A nanobody against probable small nuclear ribonucleoprotein G

A lysine, set between a glutamate and a tyrosine on a beta strand, marks the surface of the target, a eukaryotic protein known as probable small nuclear ribonucleoprotein G. Its side chain offers both a positive tip and a long hydrocarbon stem.

Target sequence: MTFGKQADPDLTKLLDKKLAIKLNGNRTVHGILRGFDTFMNIALKDTVEVVSPTEKYEIGMVIIRGNSILLMEPLESMAYVPKTE

Starting nanobody: QVQLQESGGGLVQAGGSLRLSCAASGRTDSLKEMGWFRQAPGKEREFVATIDLLTGETYYTDSVKGRFTISRDNAKNTVYLQMNSLKPDDTAVYYCAAATRFYGNILKKEVYDYWGQGTQVTVSS

Here is the predicted structure of the unmutated complex.
């Protein structure tokens, strides 16, 4: 499922989900959605900035201005596997 | 913590194929990148392939492009390395590696926090 900035998607369904965010200037970040407002400004935690195909940096908790967002995509993640029997 | 277990190594004739598996257990929801490195006798451990567990994007060292494919099954917490058209130069111990955070170049072994014990791949002529 792909969300664009042009429609007002139901961001409530995406709370606490890992998202890939494509930004202006061909930049990409990944993070967990922690909050949003009516202007689609979003708060992400555990955010990773993708500088190039091979170079990535954790940048922590960030606020992304809604007008900078080109595309949002939900991401898959590995499930927790309990180790106790 | 995270535990990694490789499987699928063995002896194969040149031109053959093998599929390596790396099963992750423990706190796997924190994993961001997984990949494969290999170490031939008398050489440094070298990068082979990696996959971003969030986006599915992959990267390969030049010597394996077109022959090896890394893939993931997040539901099984497992990453695979399909190795086709194997050559004697591919003989090595293959190590699964995983990172829980990014702070640099994913081609470097120092970025990866967790490692498996390795699985031997031997390609005979």

Every structure and outcome here is computed, and no binding has been measured. Numbering is sequential along each chain, with no antibody scheme. All mutations are in the nanobody, which starts without a reliable predicted pose.

The CDR2 mutant D52N+Y59N underperforms the starting design in silico. It removes a charge and an aromatic ring, but neither design docks convincingly, so contacts cannot explain the difference.

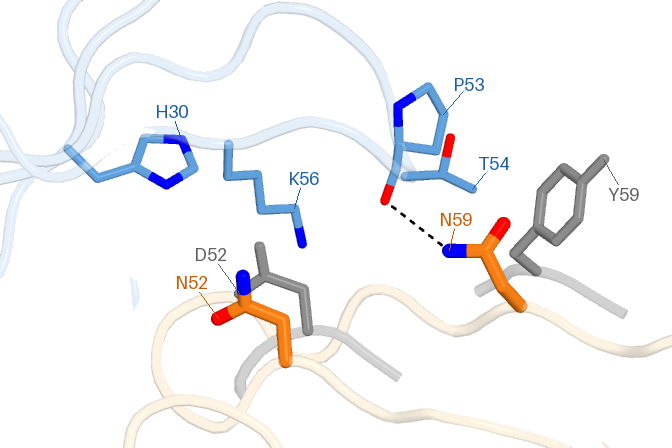
Y59N and D52N near target H30, P53, T54 and K56, with old side chains gray, new ones orange and target residues blue. The close-ups each come from a single predicted structure, whose polar contacts are dashed; the description keeps to bonds found in a majority of the models.

K32W+T55S+F102L scores above the starting design and becomes the best design so far. A credible pose appears. In CDR1, W32 lies against target D46, V48 and E58 and hydrogen-bonds to E58, a pairing suited to tryptophan's broad ring and NH donor. In CDR2, S55 touches target H30 and L75. In CDR3, L102 nestles against target V48, K56 and Y57 while pairing its backbone with that of E58. No single mutation can be given the credit.

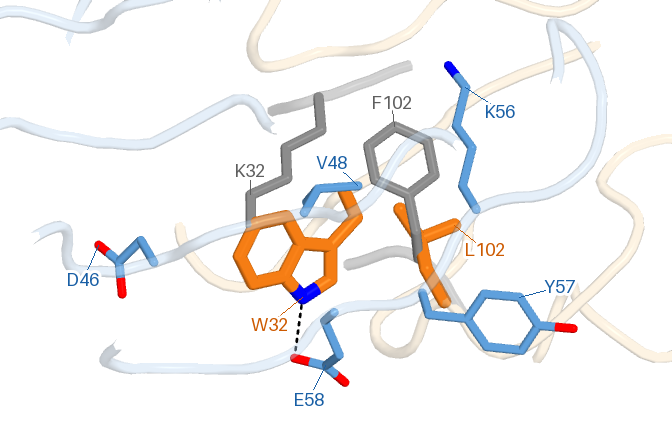
F102L and K32W with target D46, V48, K56, Y57 and E58.

D52S+L54Y+I106L scores far below the best design so far and has no dependable pose. Serine cannot reproduce the salt bridge from binder D52 to target K56, and tyrosine may crowd the spot where L54 meets target K18 and H30. Leucine also reshapes the CDR3 side chain resting on target T54 and K56.

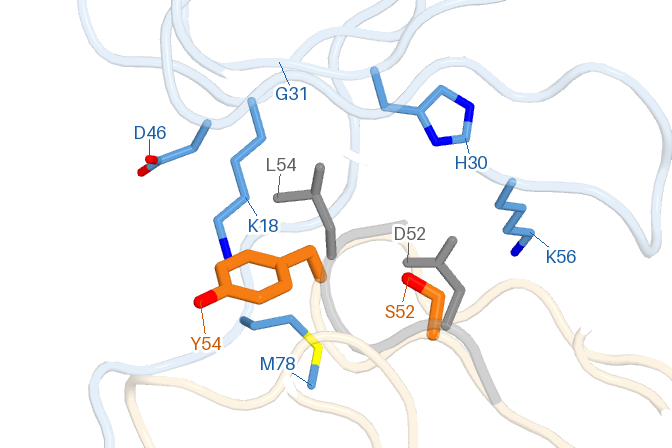
L54Y and D52S laid onto the earlier pose, with target K18, H30, G31, D46, K56 and M78.

The CDR3 mutant R101Q+I106N also underperforms by a wide margin, and docking becomes uncertain. Glutamine gives up the salt bridge from R101 to target E58, while asparagine puts a polar amide where I106 covers target T54 and K56. Either loss could matter.

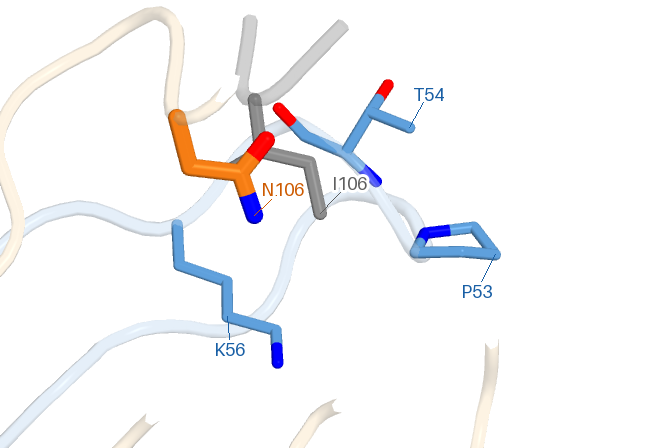
I106N with target P53, T54 and K56.

With L54I+S55E, the nanobody scores far lower and finds no convincing placement. Isoleucine branches closer to the backbone than leucine and may fit less well against target K18 and H30. Glutamate brings length and charge to the small serine's site beside target H30 and L75.

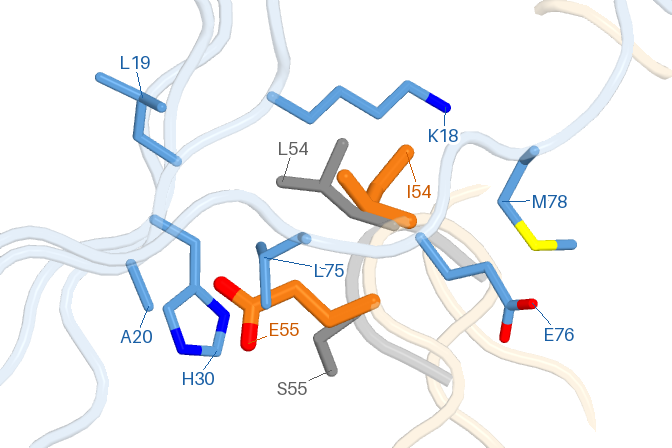
L54I and S55E laid onto the earlier pose, with target K18, L19, A20, H30, L75, E76 and M78.

T100R+I106Y underperforms heavily in silico, leaving no reliable pose. Binder T100 only grazes target E58, and an arginine there brings no evident benefit despite its complementary charge. The tyrosine ring may be too large for the place I106 occupies on target T54 and K56.

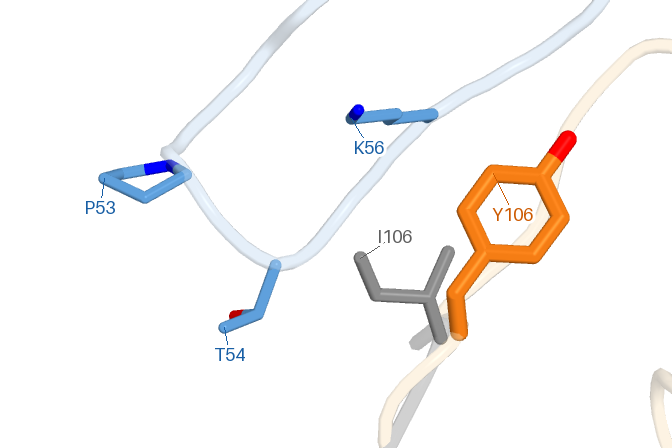
I106Y laid onto the earlier pose, with target P53, T54 and K56.

L53I+S55E scores below the best design so far, again without a trustworthy pose. Before mutation, L53 touches target M78 and S55 touches target H30 and L75. The recurrence of S55E suggests that glutamate is unwelcome here, although it is never tested alone.

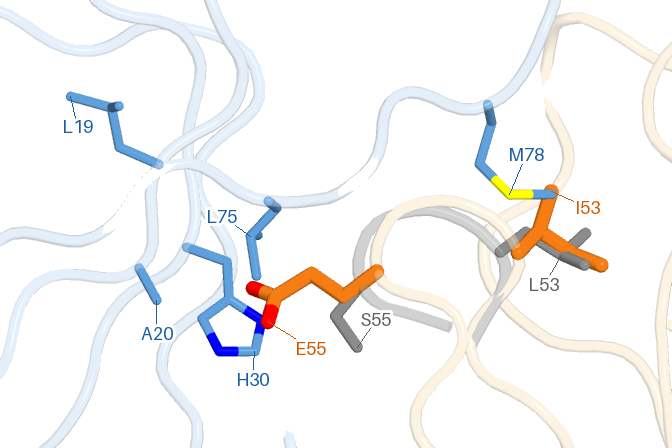
S55E and L53I laid onto the earlier pose, with target L19, A20, H30, L75 and M78.

W32L+L107I falls far below the best design so far and no longer docks reliably. Leucine can neither match tryptophan's spread over target D46, V48 and E58 nor donate its side-chain hydrogen bond. The change at 107, a CDR3 contact with target T54, may add to the cost.

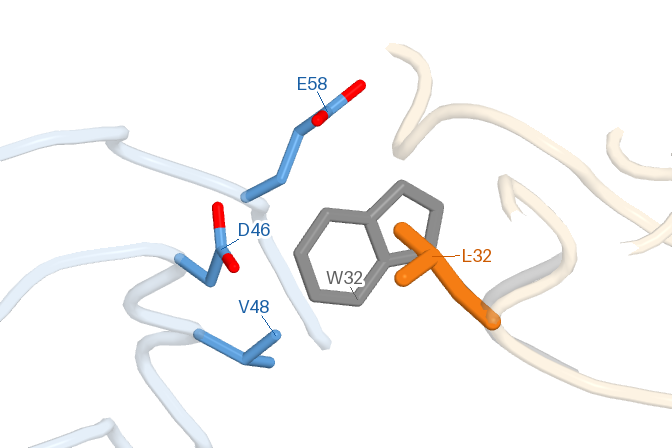
W32L laid onto the earlier pose, with target D46, V48 and E58.

L53Y+Y59F+V111L outperforms the best design so far in silico and replaces it. F59 keeps tyrosine's contacts with target P53 and T54, so the hydroxyl seems dispensable. Y53 gives up the contact with target M78, and position 111 makes no lasting contact before or after. Binder L102 now also leans on target E58, but the contacts explain the gain only partly.

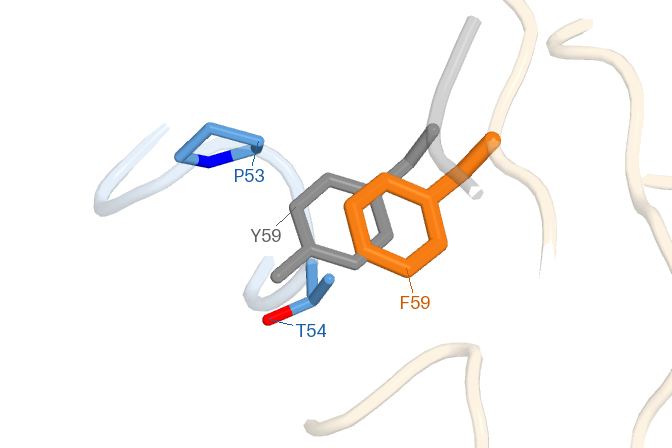
Y59F with target P53 and T54.

R27W+D52E+S55N scores far below this new best, and its placement is uncertain. R27, in CDR1, has no stable target contact to lose. Glutamate preserves the charge facing target K56 but lengthens the side chain, and asparagine adds bulk beside target L75. The effects cannot be separated.

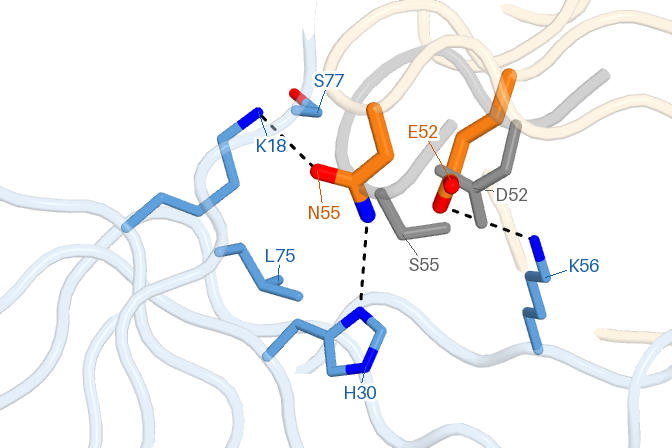
S55N and D52E with target K18, H30, K56, L75 and S77.

E33L+I106V scores above the best design so far and is carried forward. Valine retains isoleucine's backbone hydrogen bond to target T54 and its packing on T54 and K56, suggesting that a compact, beta-branched side chain suffices. In CDR1, E33 only brushes target K56, and L33 makes no sustained contact. Elsewhere, binder Y53 gains a backbone hydrogen bond to target K18, binder L54 reaches target V48, and binder N74 meets target Y80, hinting at a small readjustment of the interface.

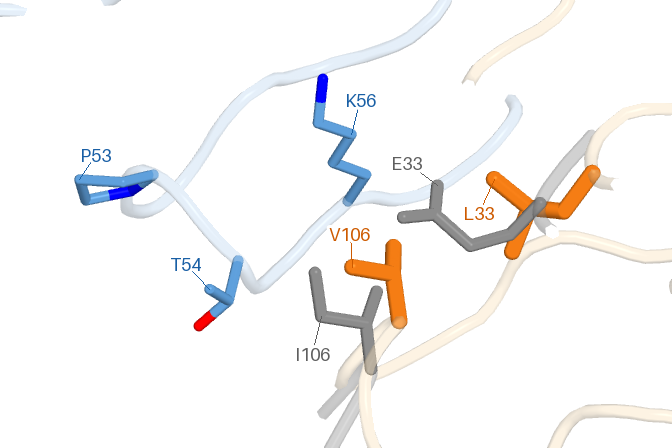
I106V and E33L with target P53, T54 and K56.

W32F+Y53L+F59Y underperforms sharply, with no credible pose. The mutations at 53 and 59, which contact target K18 and T54 respectively, restore residues that allowed docking earlier. Suspicion therefore falls on W32F, whose smaller ring lacks the NH that binds target E58.

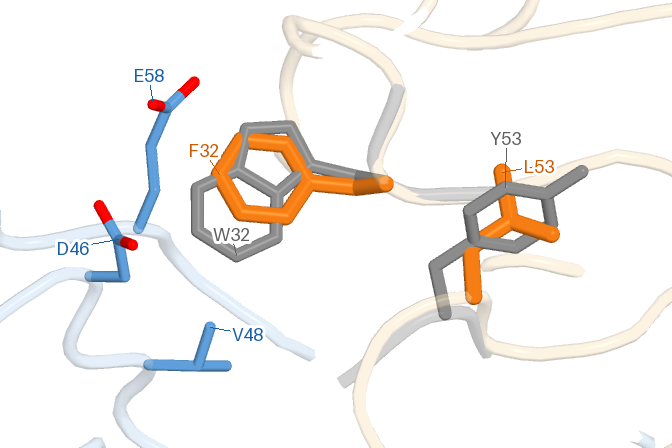
W32F and Y53L laid onto the earlier pose, with target D46, V48 and E58.

D52E+L102I scores far below the best design so far. The nanobody still docks, but in a shifted pose. E52 keeps the salt bridge to target K56 and also packs against it. I102 keeps its K56 contact and backbone pairing with target E58 but stops packing on V48 and E58, and the recently gained contacts with target K18, V48 and Y80 vanish. Preserving charge and hydrophobicity appears insufficient when side-chain shape changes.

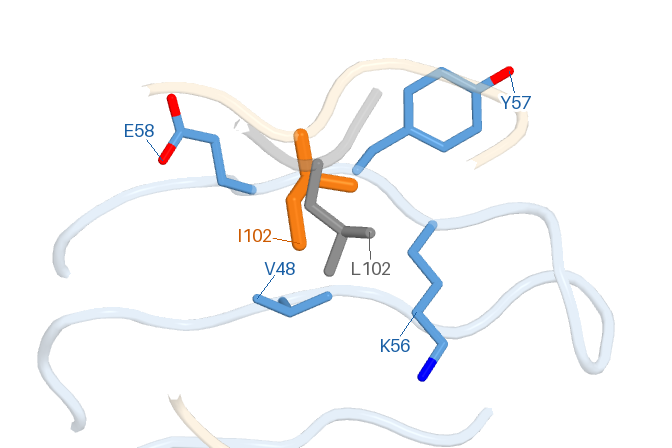
L102I with target V48, K56, Y57 and E58.

A large drop in silico follows D52Y+F59M, and no dependable pose remains. Tyrosine removes the negative charge paired with target K56, while flexible methionine replaces the flat ring on target T54. Both plausibly contribute.

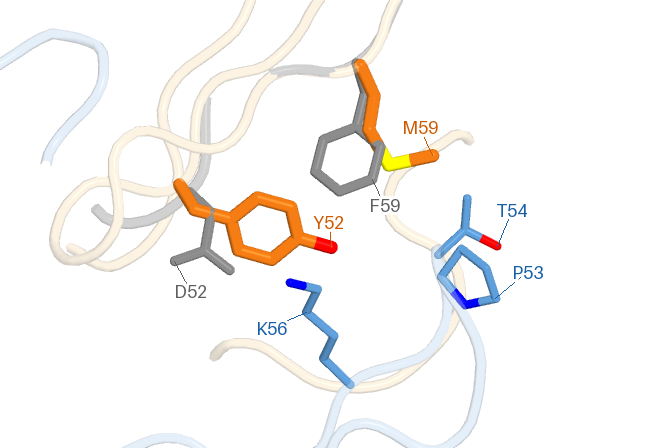
D52Y and F59M laid onto the earlier pose, with target P53, T54 and K56.

L31I+K108R+D113N scores about level with the best design so far and is not retained. None of these CDR1 and CDR3 positions holds a steady target contact in either form. Binder N74 leaves target Y80 at no obvious cost.

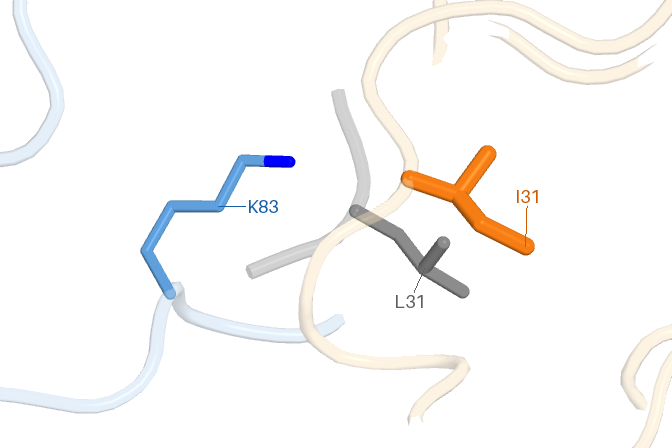
L31I with target K83.

The CDR1 mutant L31I+M34V outperforms the best design so far in silico and takes its place. Neither position engages the target steadily, and binder N74 and Y103 lose their contacts with target Y80 and Y57 respectively. The contacts do not explain the improvement, which might arise from packing within the nanobody.

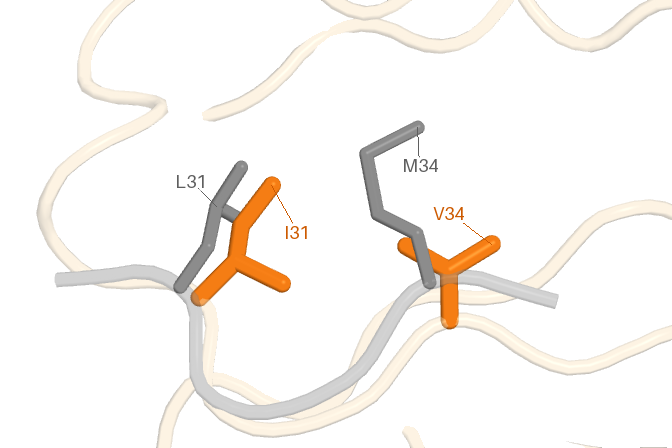
L31I and M34V, with no target residue close enough to be drawn.

S55G+G104Q scores far lower and loses the reliable pose. Glycine at 55 removes the side chain touching target L75. In CDR3, G104 pairs its backbone with that of target K56, and glutamine may crowd this close approach or disfavor the loop conformation it needs.

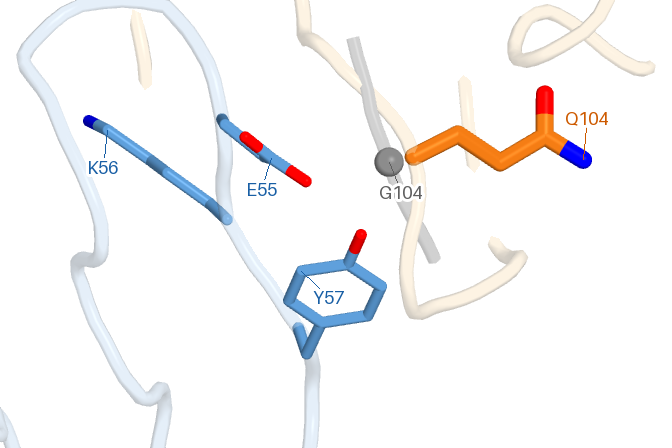
G104Q laid onto the earlier pose, with target E55, K56 and Y57.

The best design overall carries L31I+K32W+E33L+M34V+L53Y+T55S+Y59F+F102L+I106V+V111L. It scores far above the start and has a confidently predicted interface.

Final nanobody: QVQLQESGGGLVQAGGSLRLSCAASGRTDSIWLVGWFRQAPGKEREFVATIDYLSGETFYTDSVKGRFTISRDNAKNTVYLQMNSLKPDDTAVYYCAAATRLYGNVLKKELYDYWGQGTQVTVSS

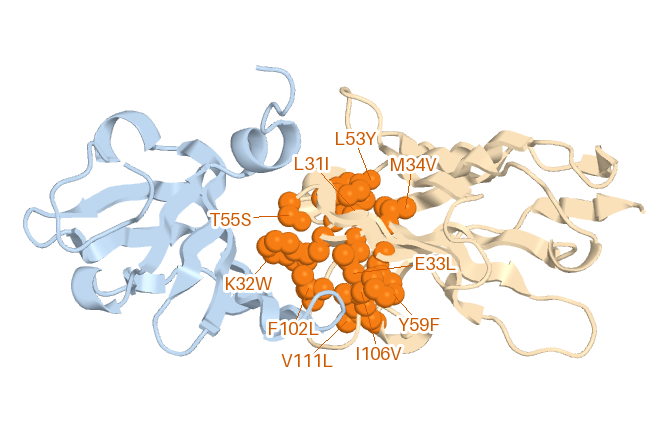
The final complex, with the target pale blue, the nanobody pale orange and side chains that differ from the start as orange spheres.

The predictions favor a binder that runs CDR3 along the target's T54 to E58 stretch, with backbone hydrogen bonds from L102, G104 and V106. They favor leucine at 102, glycine at 104 and a compact, beta-branched hydrophobe at 106. Around this pairing, binder D52 and E57 answer the charge of target K56, and binder R101 answers target E58. Binder W32 covers target D46, V48 and E58, L54 meets target K18, H30 and V48, and the small S55 sits against target L75. An aromatic ring at 59 covers target P53 and T54, with binder L107 also resting on T54. Framework R72 remains near the like charge of target K18, an untested possible liability.

The predictions argue against shrinking W32, neutralizing D52 or R101, replacing S55, changing the branching at 54 or 102, and putting bulk at 104 or a large or polar side chain at 106. Because every mutant combines several mutations, each of these preferences remains an inference.